Student: The site on sterile alpha motif domain-containing protein 13, isoform X3, sets acidic side chains beside hydrophobic ones. How does an antibody Fv cover such a surface when stripping water from a carboxylate is so costly?

The target is: MLSVDMENKENGSVGVKNSMENGRPPDPADWAVMDVVNYFRTAGFEEQASAFQEQEIDGKSLLLMTRNDVLTGLQLKLGPALKIYEYHVKPLQTKHLKNNSS

The starting Fv is: VH: QVQLVQSGAEVKKPGASVKVSCKASGYISTLIRIHWVRQAPGQGLEWMGYIHFKSGSTKYNEKFRGKATMTSDTSASTAYMELSSLRSDDTAVYYCARKDYGTLQLAYWGQGTTVTVSS VL: DIVMTQSPSTLSASVGDRVTITCKASQDISSYRAWYQQKPGKAPKLLISDGNKLQSGVPSRFSGSGSGTEFTLTISSLQPDDFATYFCQQRRSSPYTFGQGTKLEIK

In silico complex, binder last:
Amino acid sequence: MLSVDMENKENGSVGVKNSMENGRPPDPADWAVMDVVNYFRTAGFEEQASAFQEQEIDGKSLLLMTRNDVLTGLQLKLGPALKIYEYHVKPLQTKHLKNNSS
Amino acid sequence: QVQLVQSGAEVKKPGASVKVSCKASGYISTLIRIHWVRQAPGQGLEWMGYIHFKSGSTKYNEKFRGKATMTSDTSASTAYMELSSLRSDDTAVYYCARKDYGTLQLAYWGQGTTVTVSS
Amino acid sequence: DIVMTQSPSTLSASVGDRVTITCKASQDISSYRAWYQQKPGKAPKLLISDGNKLQSGVPSRFSGSGSGTEFTLTISSLQPDDFATYFCQQRRSSPYTFGQGTKLEIK
């Protein structure tokens, strides 16, 4: 057993700790749905983070989302949706492309 | 507007496989998941799993892991579900379905594909 | 797995009656559930979605209530078109299980 702390699931998987950043894989393409949700929760979008869970958006889906998917597809108010896209989705996508082109 | 059109009825012998198709019309965003639901004769509905249409990521009901294989072909706007090693208790109607942006539940359903497994 | 249990399994009623179908979840599913209507030979039709929202095009005689572990579907005055089988579904956690169904039959 990869030292899964049986009573503390919020610490994430200890067995993959060396490759993790903030309790999630460093490459967003490897994020599960809850990794995506927790990313937005800790980024200050707690109210909006549930939309990612409801739409079951994992990291691979997040990296493929268009601007329109974020602004209209998640049923969020426009202001928060714009911030989520410009400050998080787009930068994560850009970082992913940069890391994979090198 | 949104339509899901499934392939026609299939009659198969035990041990064979079948691949059901589900063609989606209209705009297909990265948010689209195609769900598969089965209904045996005279029985209730069973959720089998979904596929993220564009990414190919899947989630299976563990009851159907190894039995069902879900794939998608984005260029053909079509999702597929293949059932392997067919048995008589695989006889059912198989539906594809997806969420509407205005609801969080399965608002759009294909017409169903009847698969009959008999000797 | 979250088990969804519907009651009753079969309901006999007359046109004009008020009927109620109950669905119980084995765990708290908050508001992550739906109600579907299915007629023989047809695909299910979504009636009620999350937050007890009536789907567009569904008559106002259909309503949903409840949250957490217990939900109801109510038809306030049965019409001939309402005799069908009804299913609840949860989507709080995979597998997204359905209730076993309630067949609403003409008395």
């Amino acid at each position: 057993m990869l030292s899964v702390d049986m009573e503390n699931k919020e610490n994430g998987s200890v067995g993959v700790k060396n490759s993790m950043e903030n309790g999630r894989p460093p490459d967003p393409a490897d994020w599960a749905v809850m990794d995506v949700v927790n990313y937005f929760r800790t980024a200050g979008f707690e109210e909006q983070a549930s939309a990612f869970q409801e739409q079951e958006i994992d990291g691979k889906s997040l990296l493929l989302m268009t601007r329109n998917d974020v602004l209209t597809g998640l049923q969020l108010k426009l202001g928060p949706a714009l911030k989520i896209y410009e400050y998080h989705v787009k930068p994560l996508q850009t970082k992913h492309l940069k890391n994979n082109s090198s | 507007q949104v339509q899901l059109v499934q392939s026609g009825a299939e009659v198969k012998k035990p041990g064979a496989s079948v691949k059901v198709s589900c063609k989606a019309s209209g705009y297909i965003s990265t948010l689209i998941r195609i769900h598969w639901v089965r209904q045996a004769p005279g029985q209730g509905l069973e959720w089998m799993g979904y596929i993220h249409f564009k990414s190919g990521s899947t989630k299976y009901n563990e009851k159907f892991r190894g039995k069902a294989t879900m794939t998608s072909d984005t260029s053909a706007s079509t999702a597929y579900m293949e059932l392997s090693s067919l048995r008589s208790d695989d006889t059912a109607v198989y539906y594809c379905a997806r969420k509407d942006y205005g609801t969080l539940q399965l608002a759009y359903w294909g017409q169903g594909t009847t698969v009959t497994v008999s000797s | 797995d979250i088990v969804m249990t519907q009651s009753p399994s079969t309901l006999s009623a007359s046109v004009g009656d008020r009927v109620t179908i109950t669905c119980k979840a084995s765990q708290d599913i908050s508001s992550y559930r739906a109600w579907y209507q299915q007629k023989p030979g047809k695909a299910p039709k979504l009636l009620i979605s999350d937050g007890n929202k009536l789907q567009s095009g569904v008559p106002s005689r259909f309503s949903g209530s409840g949250s957490g572990t217990e939900f109801t579907l109510t038809i306030s005055s049965l019409q001939p078109d309402d005799f069908a089988t009804y299913f609840c579904q949860q989507r709080r956690s995979s597998p997204y299980t359905f209730g076993q169904g309630t067949k609403l039959e003409i008395k």

Tutor: All structures and binding changes here come from computation, not measurement. H: and L: mark the antibody's heavy and light chains, target residues have no prefix, and numbering is sequential along each chain. Initially, H:T30 and H:L31 lie against the patch around L64 and M65. H:Y50 and L:Y96 hydrogen-bond to E56, and L:Y32 to E54. Each mutant is compared with the parent, the best design so far.

Student: What happens with H:Y50F and H:G102K together?

Tutor: The pair is predicted to strengthen binding, and this mutant becomes the parent. H:F50 still rests against E56 but lacks the hydroxyl that bonded to it, while H:K102, like the glycine, only grazes Q75. H:K59 gains a salt bridge to E56, and hydrogen bonds from H:H52 to S61 and H:K99 to the E54 backbone disappear. Neither mutation can be credited alone.

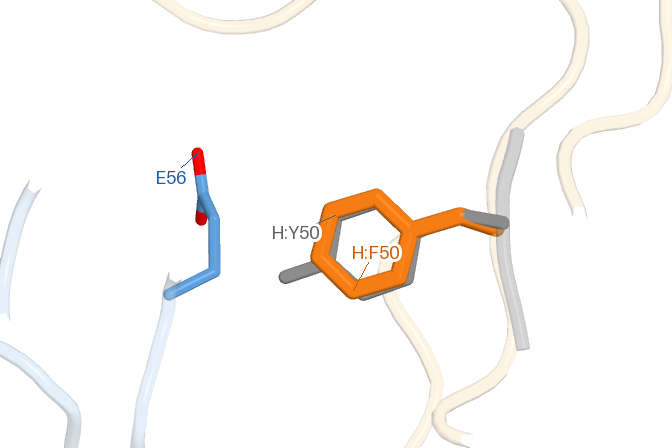
H:Y50F beside E56, with the old side chain gray, the new one orange and the target blue. These views use one predicted model apiece and draw its polar contacts as dashes; some don't hold up in repeat predictions, and the text doesn't count them.

Student: What about L:Y96F?

Tutor: It is predicted to be very damaging. The tyrosine in CDR-L3 hydrogen-bonds to E56, which phenylalanine cannot do, and the mutant has no reliable placement on the target. The hydroxyl probably helps compensate the carboxylate for lost water.

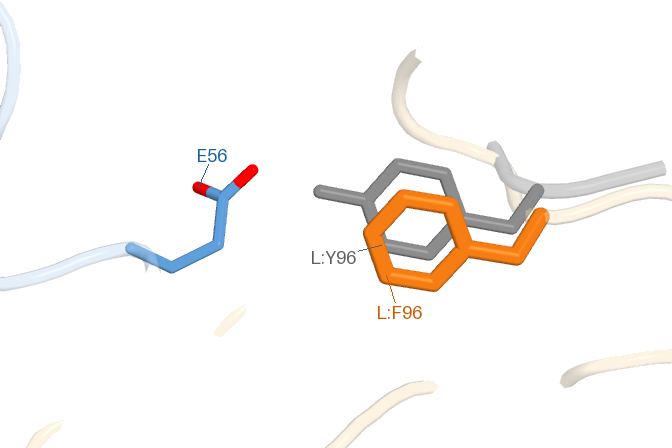
L:Y96F beside target E56.

Student: And L:Y96R, placing a positive charge there?

Tutor: This mutant is predicted to bind far worse. No dependable complex shows what replaces the tyrosine's bond to E56. Arginine can pair with glutamate in principle, so its length or shape may be the obstacle.

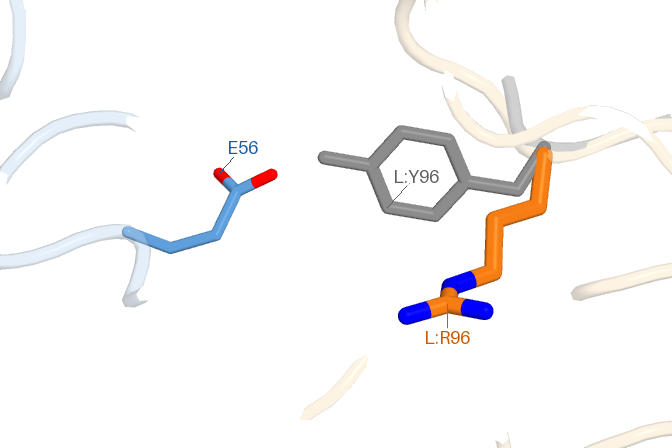
L:Y96R overlaid on the parent's pose, near target E56.

Student: What does H:T30H do in CDR-H1?

Tutor: It is predicted to weaken binding greatly. Threonine nestles against L64 and M65 and hydrogen-bonds to D69. With histidine the binding geometry is uncertain, perhaps because the ring needs more room than this spot offers.

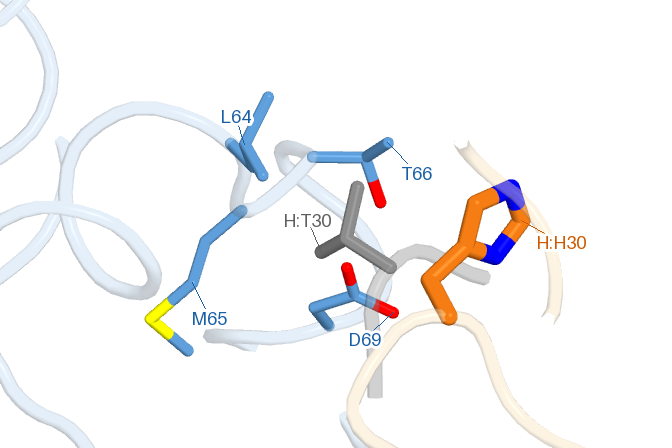
H:T30H with target L64, M65 and D69.

Student: Next door, how does H:L31G fare?

Tutor: Much weaker binding is predicted. The leucine touches M65, D69 and G73, whereas the mutant finds no convincing fit. Glycine removes the hydrophobic side chain and makes the backbone more flexible, and either could hurt.

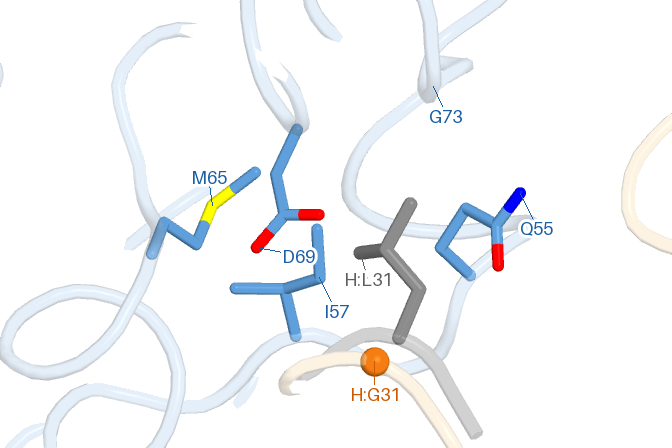
H:L31G overlaid on the parent's pose, near target I57, M65, D69 and G73.

Student: What about H:T30A?

Tutor: It is predicted to be helpful and is carried forward. Alanine keeps the contacts with L64 and M65, and its backbone now supplies the hydrogen bond to D69. Elsewhere, H:H52 regains its bond to S61, H:Y101 makes a backbone hydrogen bond to Q75, and L:R91 forms a salt bridge with E54. A smaller side chain may let the loop settle more comfortably.

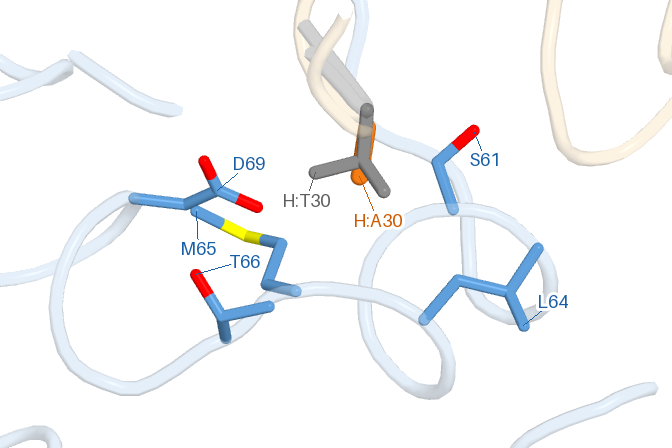
H:T30A with target L64, M65 and D69.

Student: In CDR-H2, what comes of H:H52L?

Tutor: The mutation is predicted to be very harmful. Histidine hydrogen-bonds to both S61 and the backbone of E56. Leucine's side chain can do neither, which plausibly explains why no trustworthy complex emerges.

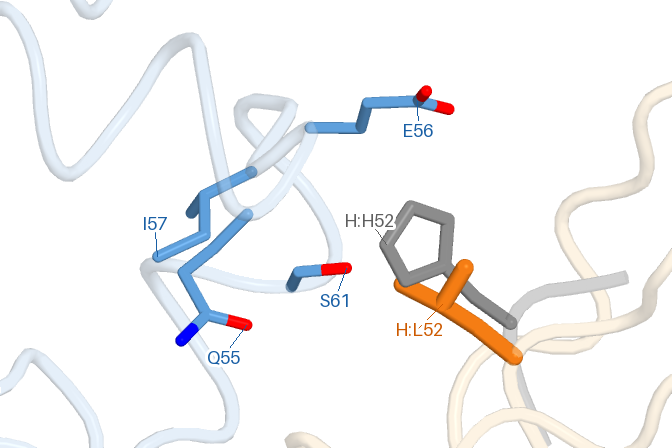
H:H52L near target E56, I57 and S61.

Student: And H:K59G?

Tutor: This mutant is predicted to bind worse. Glycine gives up the lysine's salt bridge to E56 and makes no lasting contact of its own. The bridge from L:R91 to E54 also goes, so the cost may reflect poorer charge pairing at both glutamates.

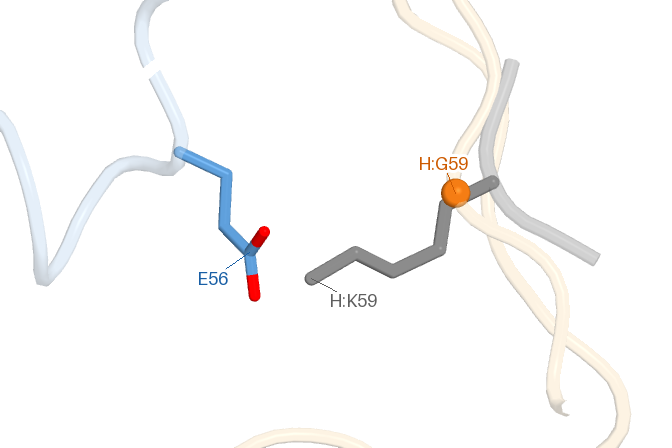
H:K59G beside target E56.

Student: How does H:L31A compare with the parent?

Tutor: It is predicted to weaken binding sharply. In this parent, leucine reaches I57, M65, D69, G73 and L74, while the alanine mutant cannot be placed with confidence. Since alanine lacks glycine's unusual flexibility, missing hydrophobic bulk is the likelier explanation for both results.

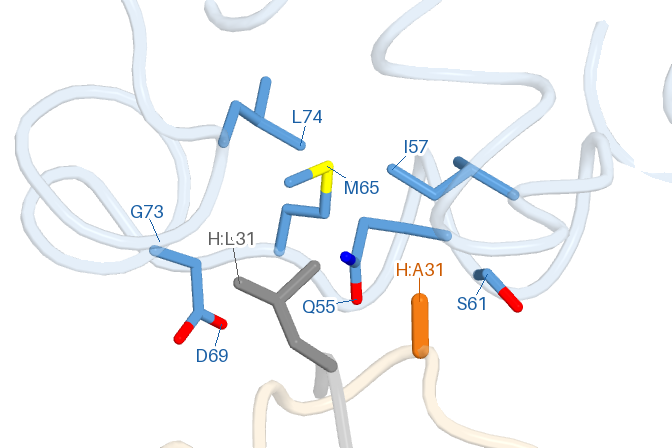
H:L31A among target I57, M65, D69, G73 and L74.

Student: What does H:A30E do?

Tutor: It is predicted to be highly damaging. Alanine fits against L64 and M65 with its backbone bonded to D69, but glutamate leaves the arrangement unresolved. Crowding would fit the histidine result too, and repulsion from D69 may add to it.

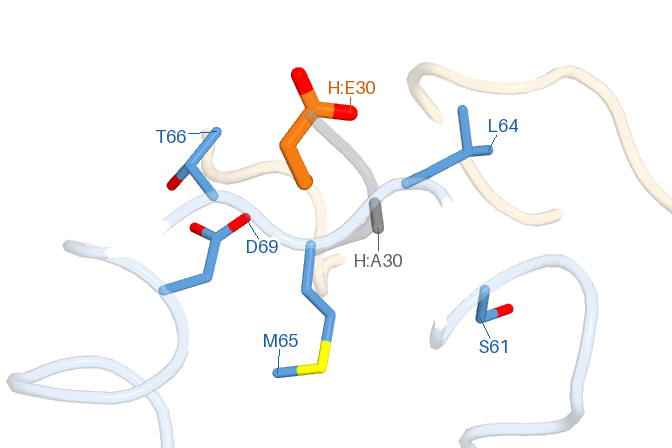
H:A30E with target L64, M65 and D69.

Student: What about H:S55N?

Tutor: Weaker binding is predicted. Like serine, asparagine touches K60 and hydrogen-bonds to S61, and it adds a bond to D58. However, the H:A30 backbone bond to D69 and the H:K59 bridge to E56 are lost. The local gain seems to come at the expense of the wider fit.

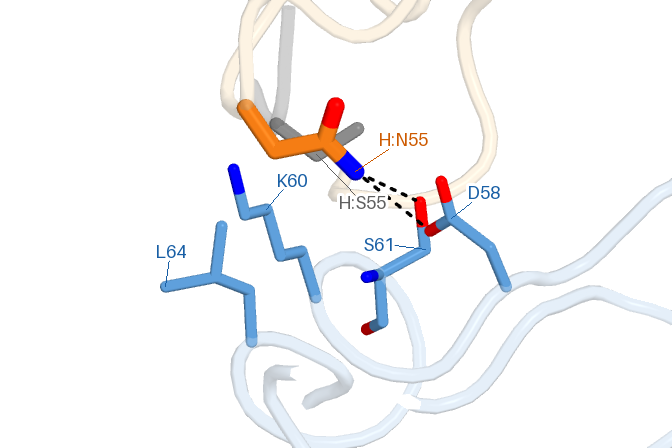
H:S55N near target D58, K60 and S61.

Student: How does L:Y96F fare now that the parent carries H:A30?

Tutor: It is again predicted to be harmful, though by a smaller margin. This time there is a complex to interpret: phenylalanine only brushes E56, the hydrogen bond is gone, and L:R91 loses its bridge to E54. That supports a role for the hydroxyl in both parents.

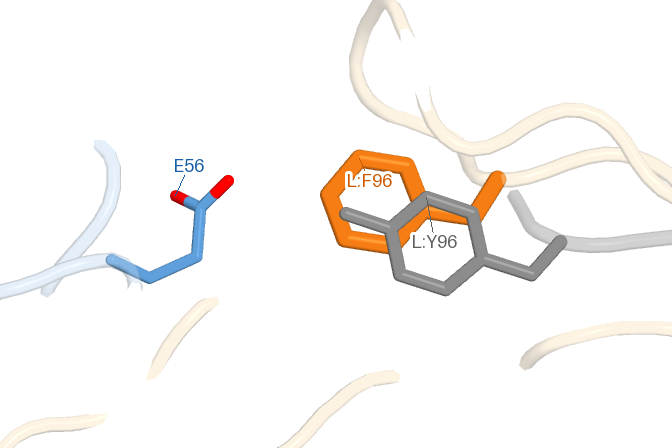
L:Y96F and target E56.

Student: And H:S57N?

Tutor: The mutant is predicted to bind much worse. Serine hydrogen-bonds to D58, and with asparagine no well-defined binding mode remains. An amide can also donate hydrogen bonds, so the short reach of serine may be what suits this spot.

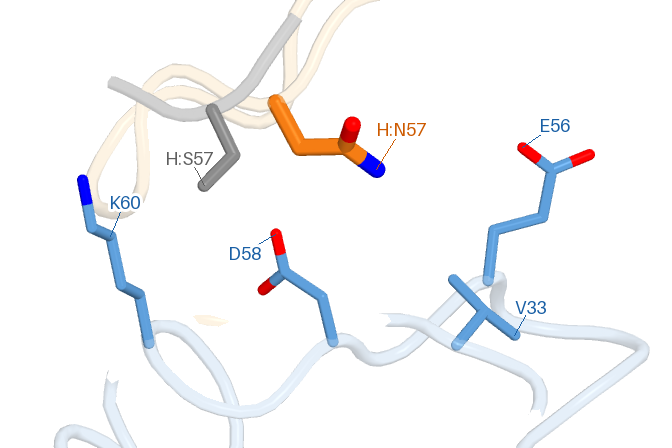
H:S57N near target E56, D58 and K60.

Student: What happens with H:I32T?

Tutor: It is predicted to be advantageous and joins the parent. Neither residue at this CDR-H1 position stays in contact with the target. H:H52 gains packing against E56 and L:Y32 against E54, while the H:A30 backbone bond to D69 is lost. An indirect effect on loop shape is possible, but the contacts do not settle the cause.

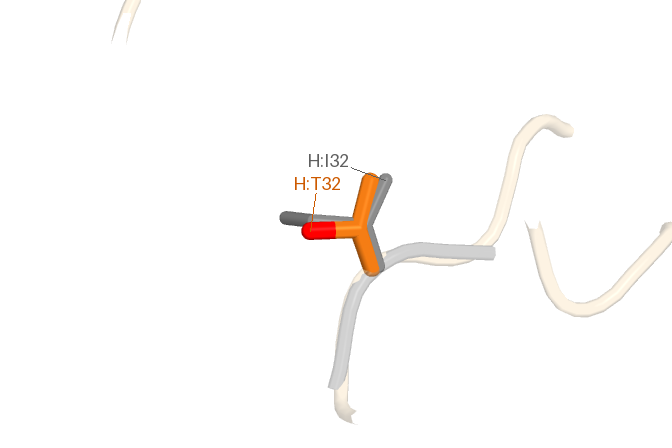
H:I32T, with no target residue near enough to be drawn.

Student: What about H:S55K?

Tutor: Binding is predicted to weaken greatly. In this parent the serine lies against K60, and the lysine mutant has no reliable fit. Two neighboring lysines could repel, although the asparagine result suggests that extra size is also unwelcome.

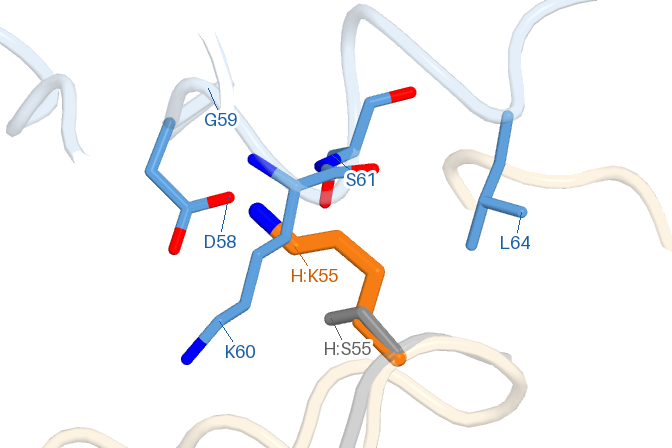
H:S55K overlaid on the parent's pose, near target D58, K60 and S61.

Student: And H:L31Q combined with H:H52R?

Tutor: Together they are predicted to be very harmful. The parent's leucine contacts I57, M65, G73 and L74, while its histidine rests on E56 and bonds to that residue's backbone and to S61. The mutant's placement is too uncertain to describe. Glutamine brings polarity to a hydrophobic patch and arginine replaces a compact ring with a long chain, but their effects cannot be separated.

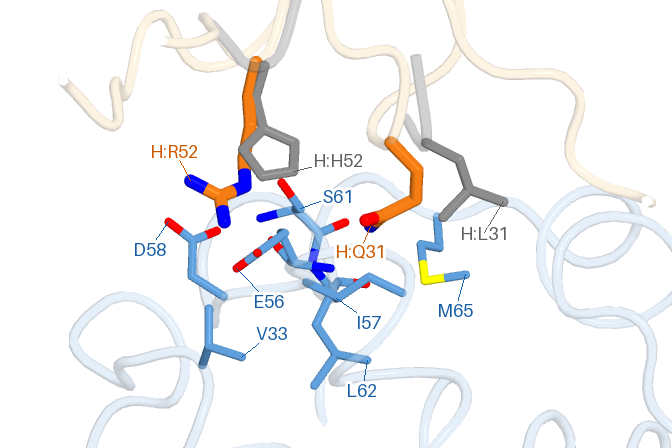
H:L31Q and H:H52R overlaid on the parent's pose, near target E56, I57, S61 and M65.

Student: In CDR-L1, what does L:Y32K do?

Tutor: It is predicted to strengthen binding greatly, and it is kept. Tyrosine packs against E54 and hydrogen-bonds to it, whereas lysine forms a salt bridge. L:Y96 also gains packing against E56 as H:H52 loses it. A full positive charge probably complements E54 better than a neutral hydroxyl does.

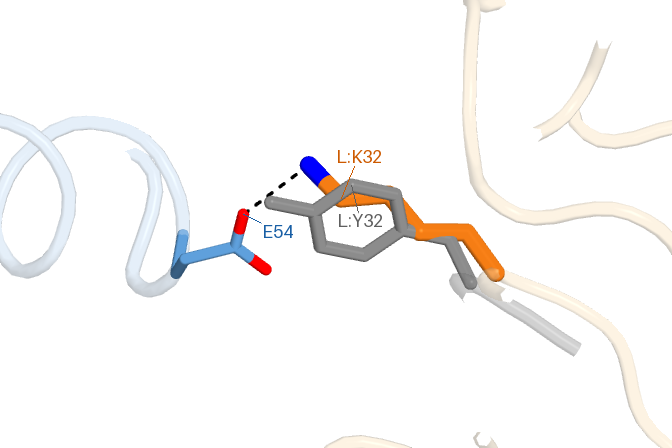
L:Y32K beside target E54.

Student: Which design comes out best overall?

Tutor: The one carrying H:T30A, H:I32T, H:Y50F, H:G102K and L:Y32K. It is predicted to bind far better than the start, with a confidently modelled interface.

Its sequence is: VH: QVQLVQSGAEVKKPGASVKVSCKASGYISALTRIHWVRQAPGQGLEWMGFIHFKSGSTKYNEKFRGKATMTSDTSASTAYMELSSLRSDDTAVYYCARKDYKTLQLAYWGQGTTVTVSS VL: DIVMTQSPSTLSASVGDRVTITCKASQDISSKRAWYQQKPGKAPKLLISDGNKLQSGVPSRFSGSGSGTEFTLTISSLQPDDFATYFCQQRRSSPYTFGQGTKLEIK

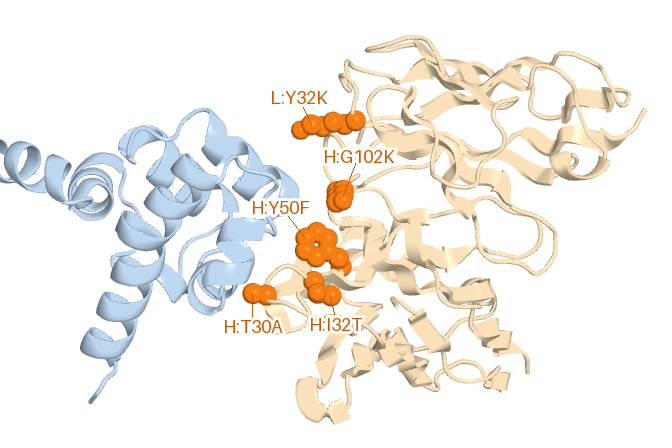
The whole final complex, with the target pale blue, the binder pale orange and side chains that differ from the start as orange spheres.

Student: So what does this target want from a binder?

Tutor: The predictions favor well-placed partners for its carboxylates: positive L:K32 and L:R91 at E54, positive H:K59 and the L:Y96 hydroxyl at E56, and the short H:S57 hydroxyl at D58. At the hydrophobic patch they favor small H:A30 against L64 and M65, beside bulky, nonpolar H:L31 reaching I57 and L74. They also favor H:H52 for bonding to S61 and the E56 backbone, compact H:S55 beside K60, and H:T32 behind the contact surface.

They argue against large or acidic replacements for H:A30, trimming H:L31 or H:K59, enlarging either serine, and removing the hydrogen-bonding groups of H:H52 or L:Y96. Even on this acidic surface, positive charge is predicted to help only where it fits, which does not include arginine in place of L:Y96 or lysine in place of H:S55.